# A nanobody against a Paraburkholderia Hpt domain

The target is an Hpt (histidine phosphotransfer) domain-containing protein from Paraburkholderia, and the sequence may cover only one domain of it. The site is mostly helical, with acidic residues such as glutamate alongside tyrosine, leucine and other nonpolar side chains.

Target sequence: MLESICNPDCTPLFETALELANDDEALARRLLHMIVETNRSTLDSLRACVAADDWAGVGSAAHHIAGSARMLGRYGLLAALIHLEGTARQRDIPLLTIVLPRVVDAIEHLDRSIEETLGFDGGL

Starting nanobody: QVQLQESGGGLVEAGGSLRLSCLGSGLTSSDYDMGWFRQAPGKEREFVASIRSYRGKTNYADSVKGRFTISRDNAKNTVYLQMSSLKPEDTAVYYCAGVIGPSRMVWGQGTQVTVSS

Computed backbone of the complex, before any changes:
Amino acid sequence: MLESICNPDCTPLFETALELANDDEALARRLLHMIVETNRSTLDSLRACVAADDWAGVGSAAHHIAGSARMLGRYGLLAALIHLEGTARQRDIPLLTIVLPRVVDAIEHLDRSIEETLGFDGGL
Amino acid sequence: QVQLQESGGGLVEAGGSLRLSCLGSGLTSSDYDMGWFRQAPGKEREFVASIRSYRGKTNYADSVKGRFTISRDNAKNTVYLQMSSLKPEDTAVYYCAGVIGPSRMVWGQGTQVTVSS
């Protein structure tokens, strides 16, 4: 259910990373790897902030990931992150309980897509 | 100050076509990434299409790929969404958006598209 609410973009991630890297394939791969690692670290921070009722921290975490979403042209995710940031800063807790799980699922989906692009998910 | 205004919505029969326009003021569409989103009754707003300022690369949601085309006319500061082979599932309010910063988007007020079966 929650995954079906994500706003997936269809632009191939590697093609976007190549454009950012001026067609340097090695740099494109390093950018994607860095984005995945940054997203995961920021999600850990976001979860810690939620547990501590640090809503400014939740907003800051959303803001940081928004940069990755914009860079990769994931504008559905960007819109959701902007909404999460605003909801957190307003301390609208009922709305946060709806928005936060959806945004987390969308970020994890993006990170998995990046890993597949890089070849990390080779398990078969 | 920065404003986006959609137009071109309406009622159309399934299989039909419609072209939406998004006119910018205070925002030069060629300088920013632009896109279309839609929101059906009872659903969350979802991404439809985007066009990047750099080299004009386009992106589409899977549900509209092959049926919708986003484009822009820099002389008119206008972004278009050409919709064809419309389905009842495409019924929604369509919003134009501009990506004006790392975590900042501007939105139009929306235009209703209704596809009858």

Numbering runs sequentially along each chain and follows no antibody scheme. All structures and binding effects are model predictions, so experiments could show something different. Each variant is compared with the template, the best design up to that point, which is initially the starting nanobody.

## The CDR loops and the helical face

The first variant combines Arg55Tyr in CDR2 with Ser103Ala in CDR3, and it is predicted to bind about as strongly as the template. Binder Arg55 only grazes target Glu19, whereas tyrosine rests against it. Ala103 keeps the serine's contact with target His63 but has no hydroxyl for the hydrogen bond to target Glu85. Either both replacements matter little or their effects cancel. Neither is kept.

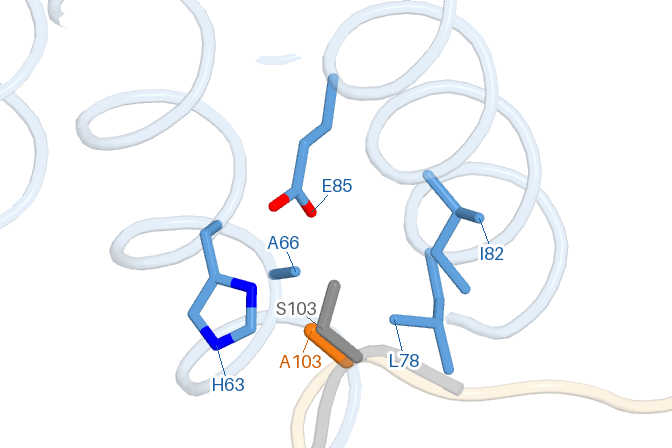
Ser103Ala near target His63 and Glu85, with the old side chain in gray, the new one in orange and target residues in blue. Dashes in these pictures mark polar contacts in a single prediction; the text goes by what most predictions agree on, which may be fewer bonds.

The Arg52Ser variant, in CDR2, shows sharply reduced predicted binding. Binder Arg52 forms a salt bridge with target Glu19, and with serine the model finds no reliable binding arrangement. A short, neutral side chain probably cannot stand in for that long-reaching positive charge. The template stays.

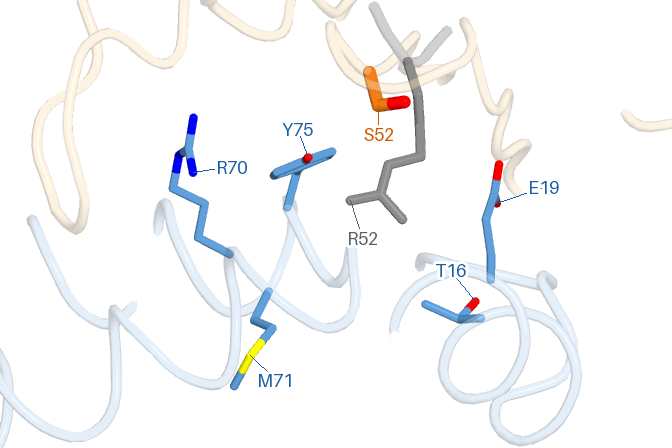
Arg52Ser with target Glu19, Met71 and Tyr75.

In the presence of Asn59Leu, also in CDR2, modelled binding appears unaffected. Binder Asn59 lies against target Cys10 and Thr11, hydrogen bonding to their backbone and to the Thr11 side chain. Leucine cannot make these bonds and leans on target Pro12 and Arg74 instead. The polar contacts seem replaceable, but the exchange brings no gain and is not adopted.

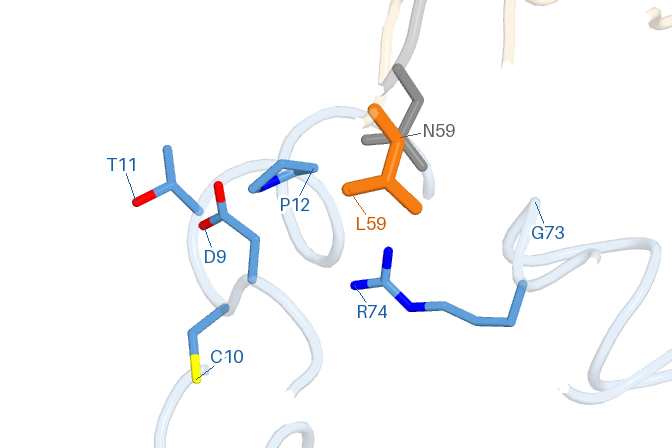
Asn59Leu among target Cys10, Thr11, Pro12 and Arg74.

With Asp33Arg in CDR1 and Gly101Leu in CDR3, the nanobody is expected to bind far less strongly than the template. Binder Asp33 touches and hydrogen bonds to target Tyr75, while Gly101 just brushes target Arg70. The variant has no dependable placement. Charge reversal near the target's arginines, or bulk in place of a flexible glycine, could be responsible. Both replacements are dropped.

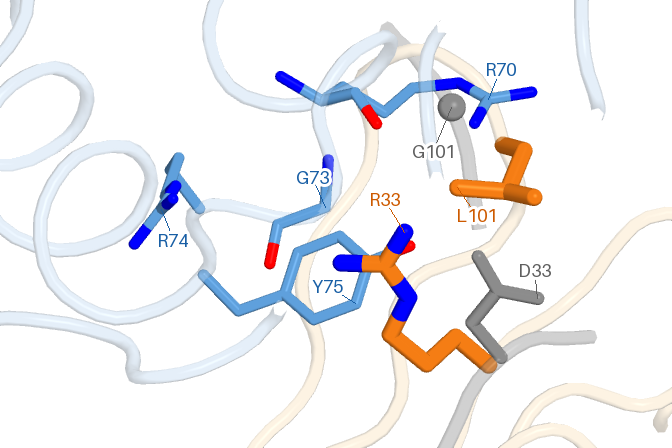
Asp33Arg and Gly101Leu laid onto the template's pose, near target Arg70, Arg74 and Tyr75.

## CDR2 and the edge of the site

The Thr58Ser variant shows essentially unchanged predicted binding. Neither side chain holds a steady contact with the target, which may be why losing a methyl group matters little. Elsewhere, binder Arg52 gains a hydrogen bond to the target Met71 backbone, and binder Arg55 a salt bridge to target Asp23. These bring no clear benefit, and Thr58 remains.

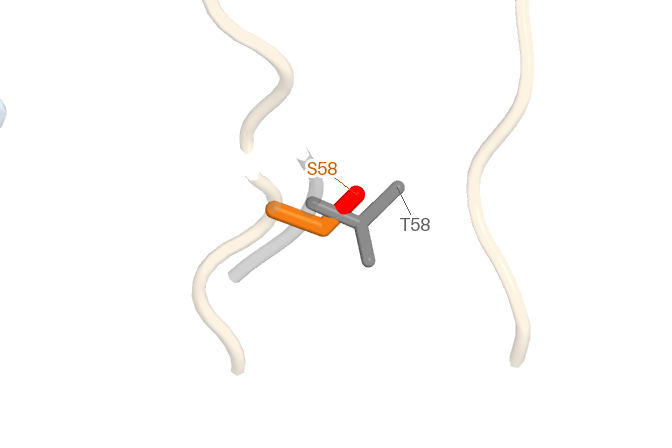
Thr58Ser, with no target residue close enough to be drawn.

In the presence of Lys57His, modelled binding appears enhanced. Binder Lys57 skims target Glu15 and Glu19, whereas the more compact histidine ring settles against Glu15. Binder Arg52 gains a hydrogen bond to target Tyr75, binder Arg55 pairs with target Asp23, and framework Phe47 meets target Gly76. Binder Asn59 lets go of target Thr11.

The gain may come from a better seating of the whole loop. The Asp23 salt bridge alone is an unlikely explanation, since it also appears with Thr58Ser. The Lys57His variant becomes the template.

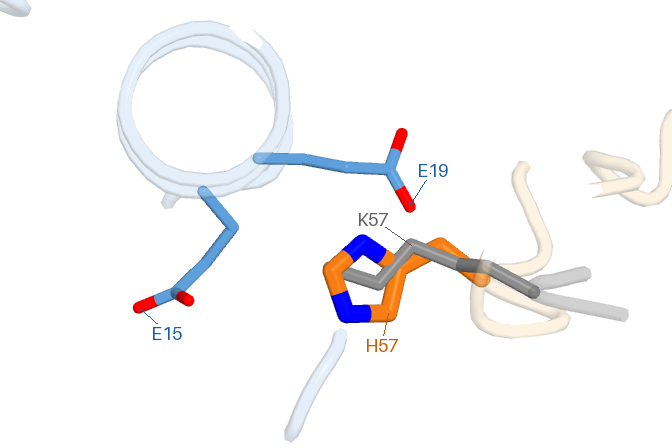
Lys57His beside target Glu15 and Glu19.

## Around target Tyr75 and Glu19

The variant pairing Ser50Lys in CDR2 with Ser103Gly is predicted to bind far less strongly than the template. Binder Ser50 sits against target Tyr75, while Ser103 now only lightly touches target His63, Glu85 and their neighbors. No convincing complex emerges. A long, charged lysine may not fit beside the tyrosine, and glycine may loosen CDR3, but the effects cannot be separated. Neither is kept.

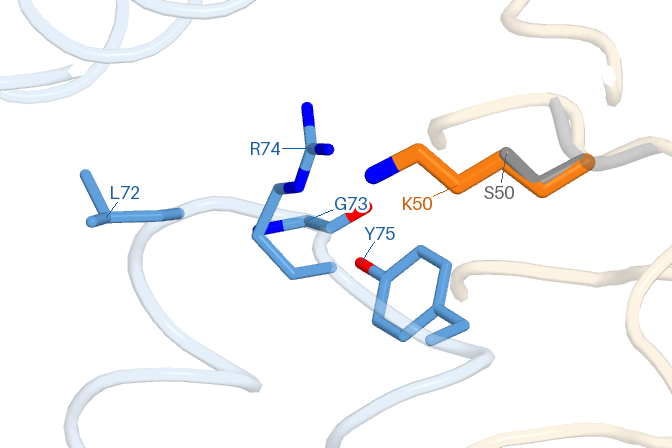
Ser50Lys laid onto the template's pose, near target Gly73, Arg74 and Tyr75.

The variant carrying Arg52Ser and, in CDR3, Met105Ser shows greatly reduced predicted binding. In the template, binder Arg52 links target Glu19 and Tyr75, and binder Met105 covers the nonpolar patch of target Leu78, Ala79 and Ile82. Serine is poorly suited to either role, and the model cannot place the variant with confidence. Arg52Ser is already damaging in the starting design, so this result says little about position 105. The pair is discarded.

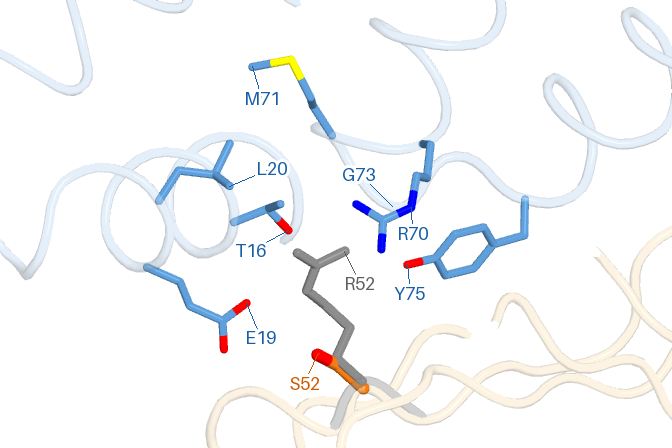
Arg52Ser from the double variant, laid onto the template's pose near target Glu19, Met71 and Tyr75.

In the presence of Arg52Ser alone, modelled binding again appears severely diminished. Without the arginine's salt bridge to target Glu19 and hydrogen bond to target Tyr75, no stable arrangement is found. Binder His57 evidently does not compensate, and Arg52 stays.

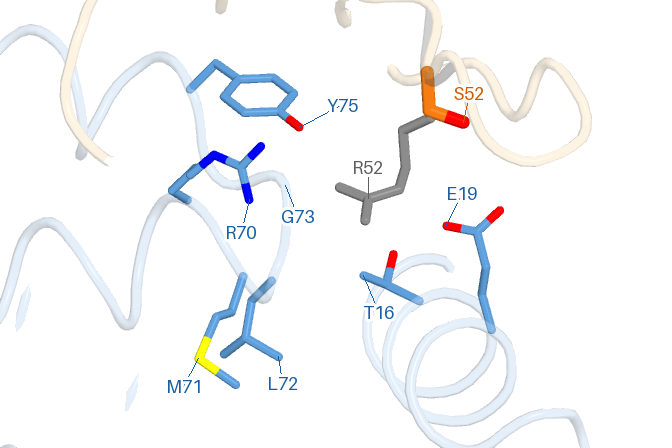
Arg52Ser laid onto the template's pose, with target Thr16, Glu19 and Tyr75.

With Tyr54Leu and Asn59Ala together in CDR2, the nanobody is expected to bind more strongly than the template. Binder Leu54 rests on target Glu19, as the tyrosine does. Position 59 stays peripheral: asparagine grazes target Gly73 and Arg74, and alanine grazes target Cys10 and Thr11. Binder Arg52 now also lies against Glu19 and binder Arg55 hydrogen bonds to target Asn22, while framework Phe47 leaves target Gly76.

Smaller side chains may let the loop's arginines settle more closely, although neither replacement can be credited alone. Both enter the template.

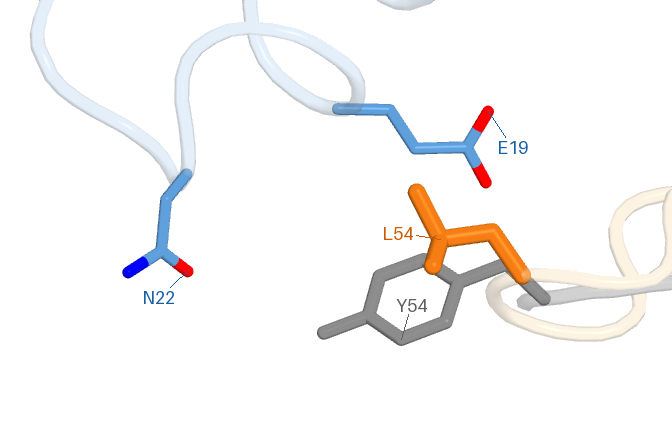
Tyr54Leu next to target Glu19 and Asn22.

## The nonpolar patch and the acidic patch

The Met105Arg variant shows much weaker predicted binding. The binder's methionine lies across target Leu78, Ala79 and Ile82, whereas the arginine variant has no credible placement. Burying a charge on this nonpolar surface is probably costly, even with a long, flexible side chain. Met105 is retained.

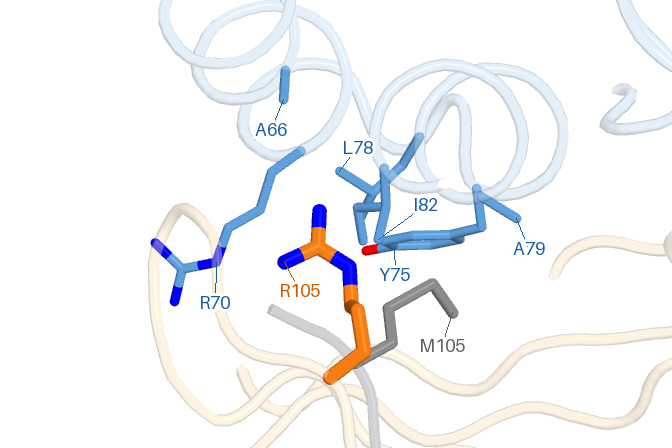
Met105Arg laid onto the template's pose, near target Leu78, Ala79 and Ile82.

In the presence of Arg52Asn, modelled binding appears greatly diminished. In this template, binder Arg52 lies along target Glu19, forms a salt bridge with it, and hydrogen bonds to target Tyr75 and the Met71 backbone. Asparagine yields no trustworthy complex. It can donate hydrogen bonds but likely lacks the reach and charge to join these partners, and it is not adopted.

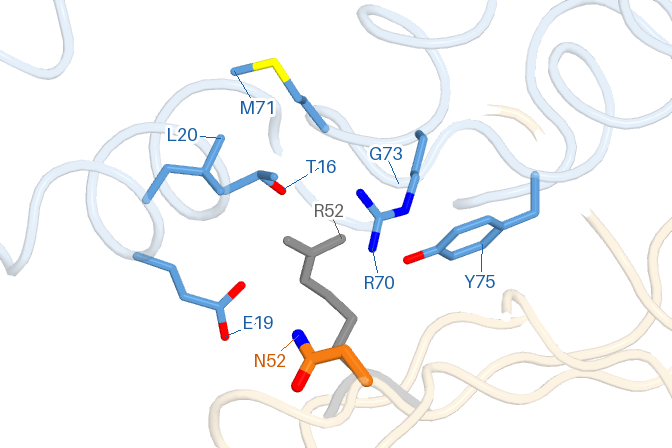
Arg52Asn laid onto the template's pose, near target Glu19, Met71 and Tyr75.

The variant with Arg55Ile and Ala59Gln is predicted to bind far less strongly than the template. Isoleucine still touches target Glu19 but loses Arg55's backbone hydrogen bond to it, along with the hydrogen bond to target Asn22 and the salt bridge to target Asp23. Binder Gln59 reaches target Gly73 and hydrogen bonds to its backbone. Meanwhile, binder Arg52 lies less closely against Glu19, and binder Ser103 leaves target His63 and Glu85.

The lost polar contacts may matter, or glutamine may shift the whole nanobody. The earlier variant containing Arg55Tyr, made before Arg55 had these contacts, cautions against calling the arginine indispensable. The template is unchanged.

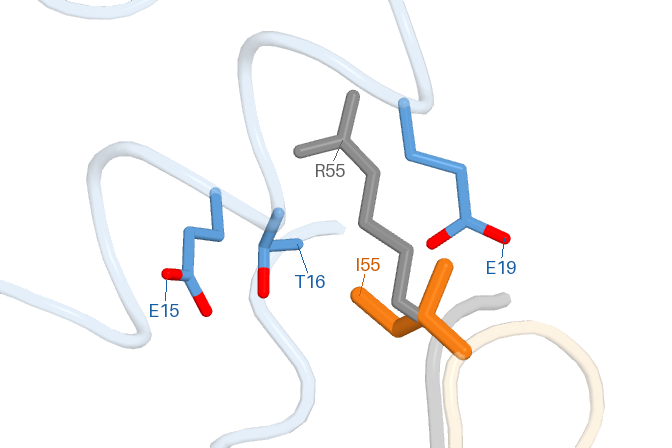
Arg55Ile near target Glu15, Thr16 and Glu19, with the template laid onto the variant's pose.

The variant combining Arg52Ser with Met105Gln shows markedly reduced predicted binding. It removes the binder arginine that joins target Glu19, Met71 and Tyr75, and substitutes a polar amide for the methionine on target Leu78, Ala79 and Ile82. The model settles on no reliable arrangement. Arg52Ser could account for this by itself, so the effect of glutamine is unresolved. Neither is carried forward.

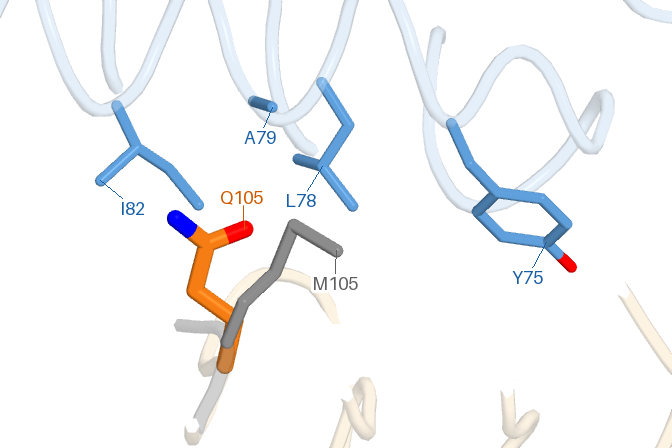
Met105Gln laid onto the template's pose, near target Leu78, Ala79 and Ile82.

In the presence of Arg52Lys, modelled binding appears strongly diminished. Lysine keeps the hydrogen bond to the target Met71 backbone but loses the arginine's contacts with target Glu19 and Tyr75. Binder His57 picks up a hydrogen bond to Glu19, while binder Arg55 loses its bond to target Asn22. Positive charge alone seems insufficient: arginine's broad guanidinium group can engage several partners across a span that lysine's single amine probably cannot cover. Arg52 stays.

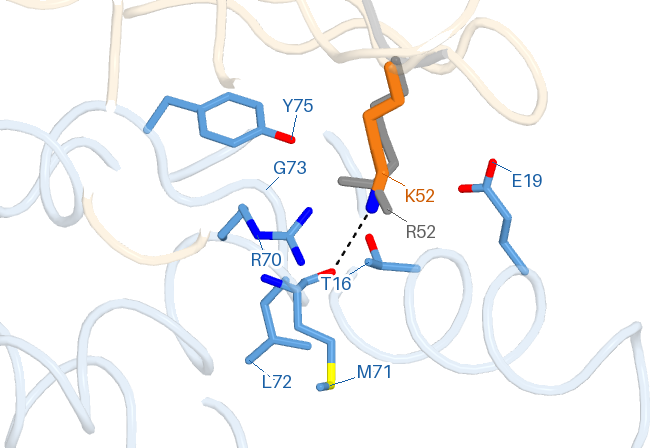
Arg52Lys among target Glu19, Met71 and Tyr75.

## The whole interface

The best design carries Tyr54Leu, Lys57His and Asn59Ala, all in CDR2. It is predicted to bind far better than the starting nanobody, with moderate confidence in the modelled interface.

Final nanobody: QVQLQESGGGLVEAGGSLRLSCLGSGLTSSDYDMGWFRQAPGKEREFVASIRSLRGHTAYADSVKGRFTISRDNAKNTVYLQMSSLKPEDTAVYYCAGVIGPSRMVWGQGTQVTVSS

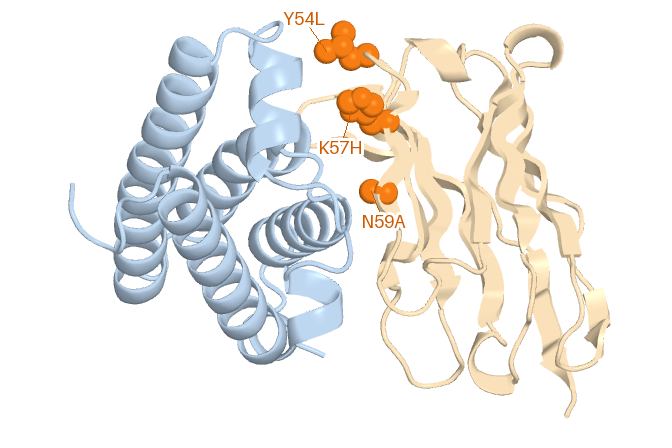
The final complex, with the target in pale blue, the binder in pale orange and side chains that differ from the start as orange spheres.

The predictions most clearly favor arginine at binder position 52, joining target Glu19, Tyr75 and the Met71 backbone. Serine, asparagine and lysine all fare much worse. They also favor a nonpolar side chain at binder position 105, where methionine covers target Leu78, Ala79 and Ile82 and arginine is poorly tolerated.

Target Tyr75 is surrounded by binder Asp33, Phe37, Phe47, Ser50 and Val99. Large positive residues at 33 or 50 are best avoided, although each is tested only alongside another replacement. In the framework, Trp107 touches target Ala79 and Glu44 pairs with target Arg102, but these roles are untested.

At the edge of the site, the predictions favor binder His57 and the combination of Leu54 with Ala59, while keeping Arg55 facing target Asn22 and Asp23. The preferred binder keeps its central arginine and nonpolar cover, with fairly compact side chains at these neighboring CDR2 positions.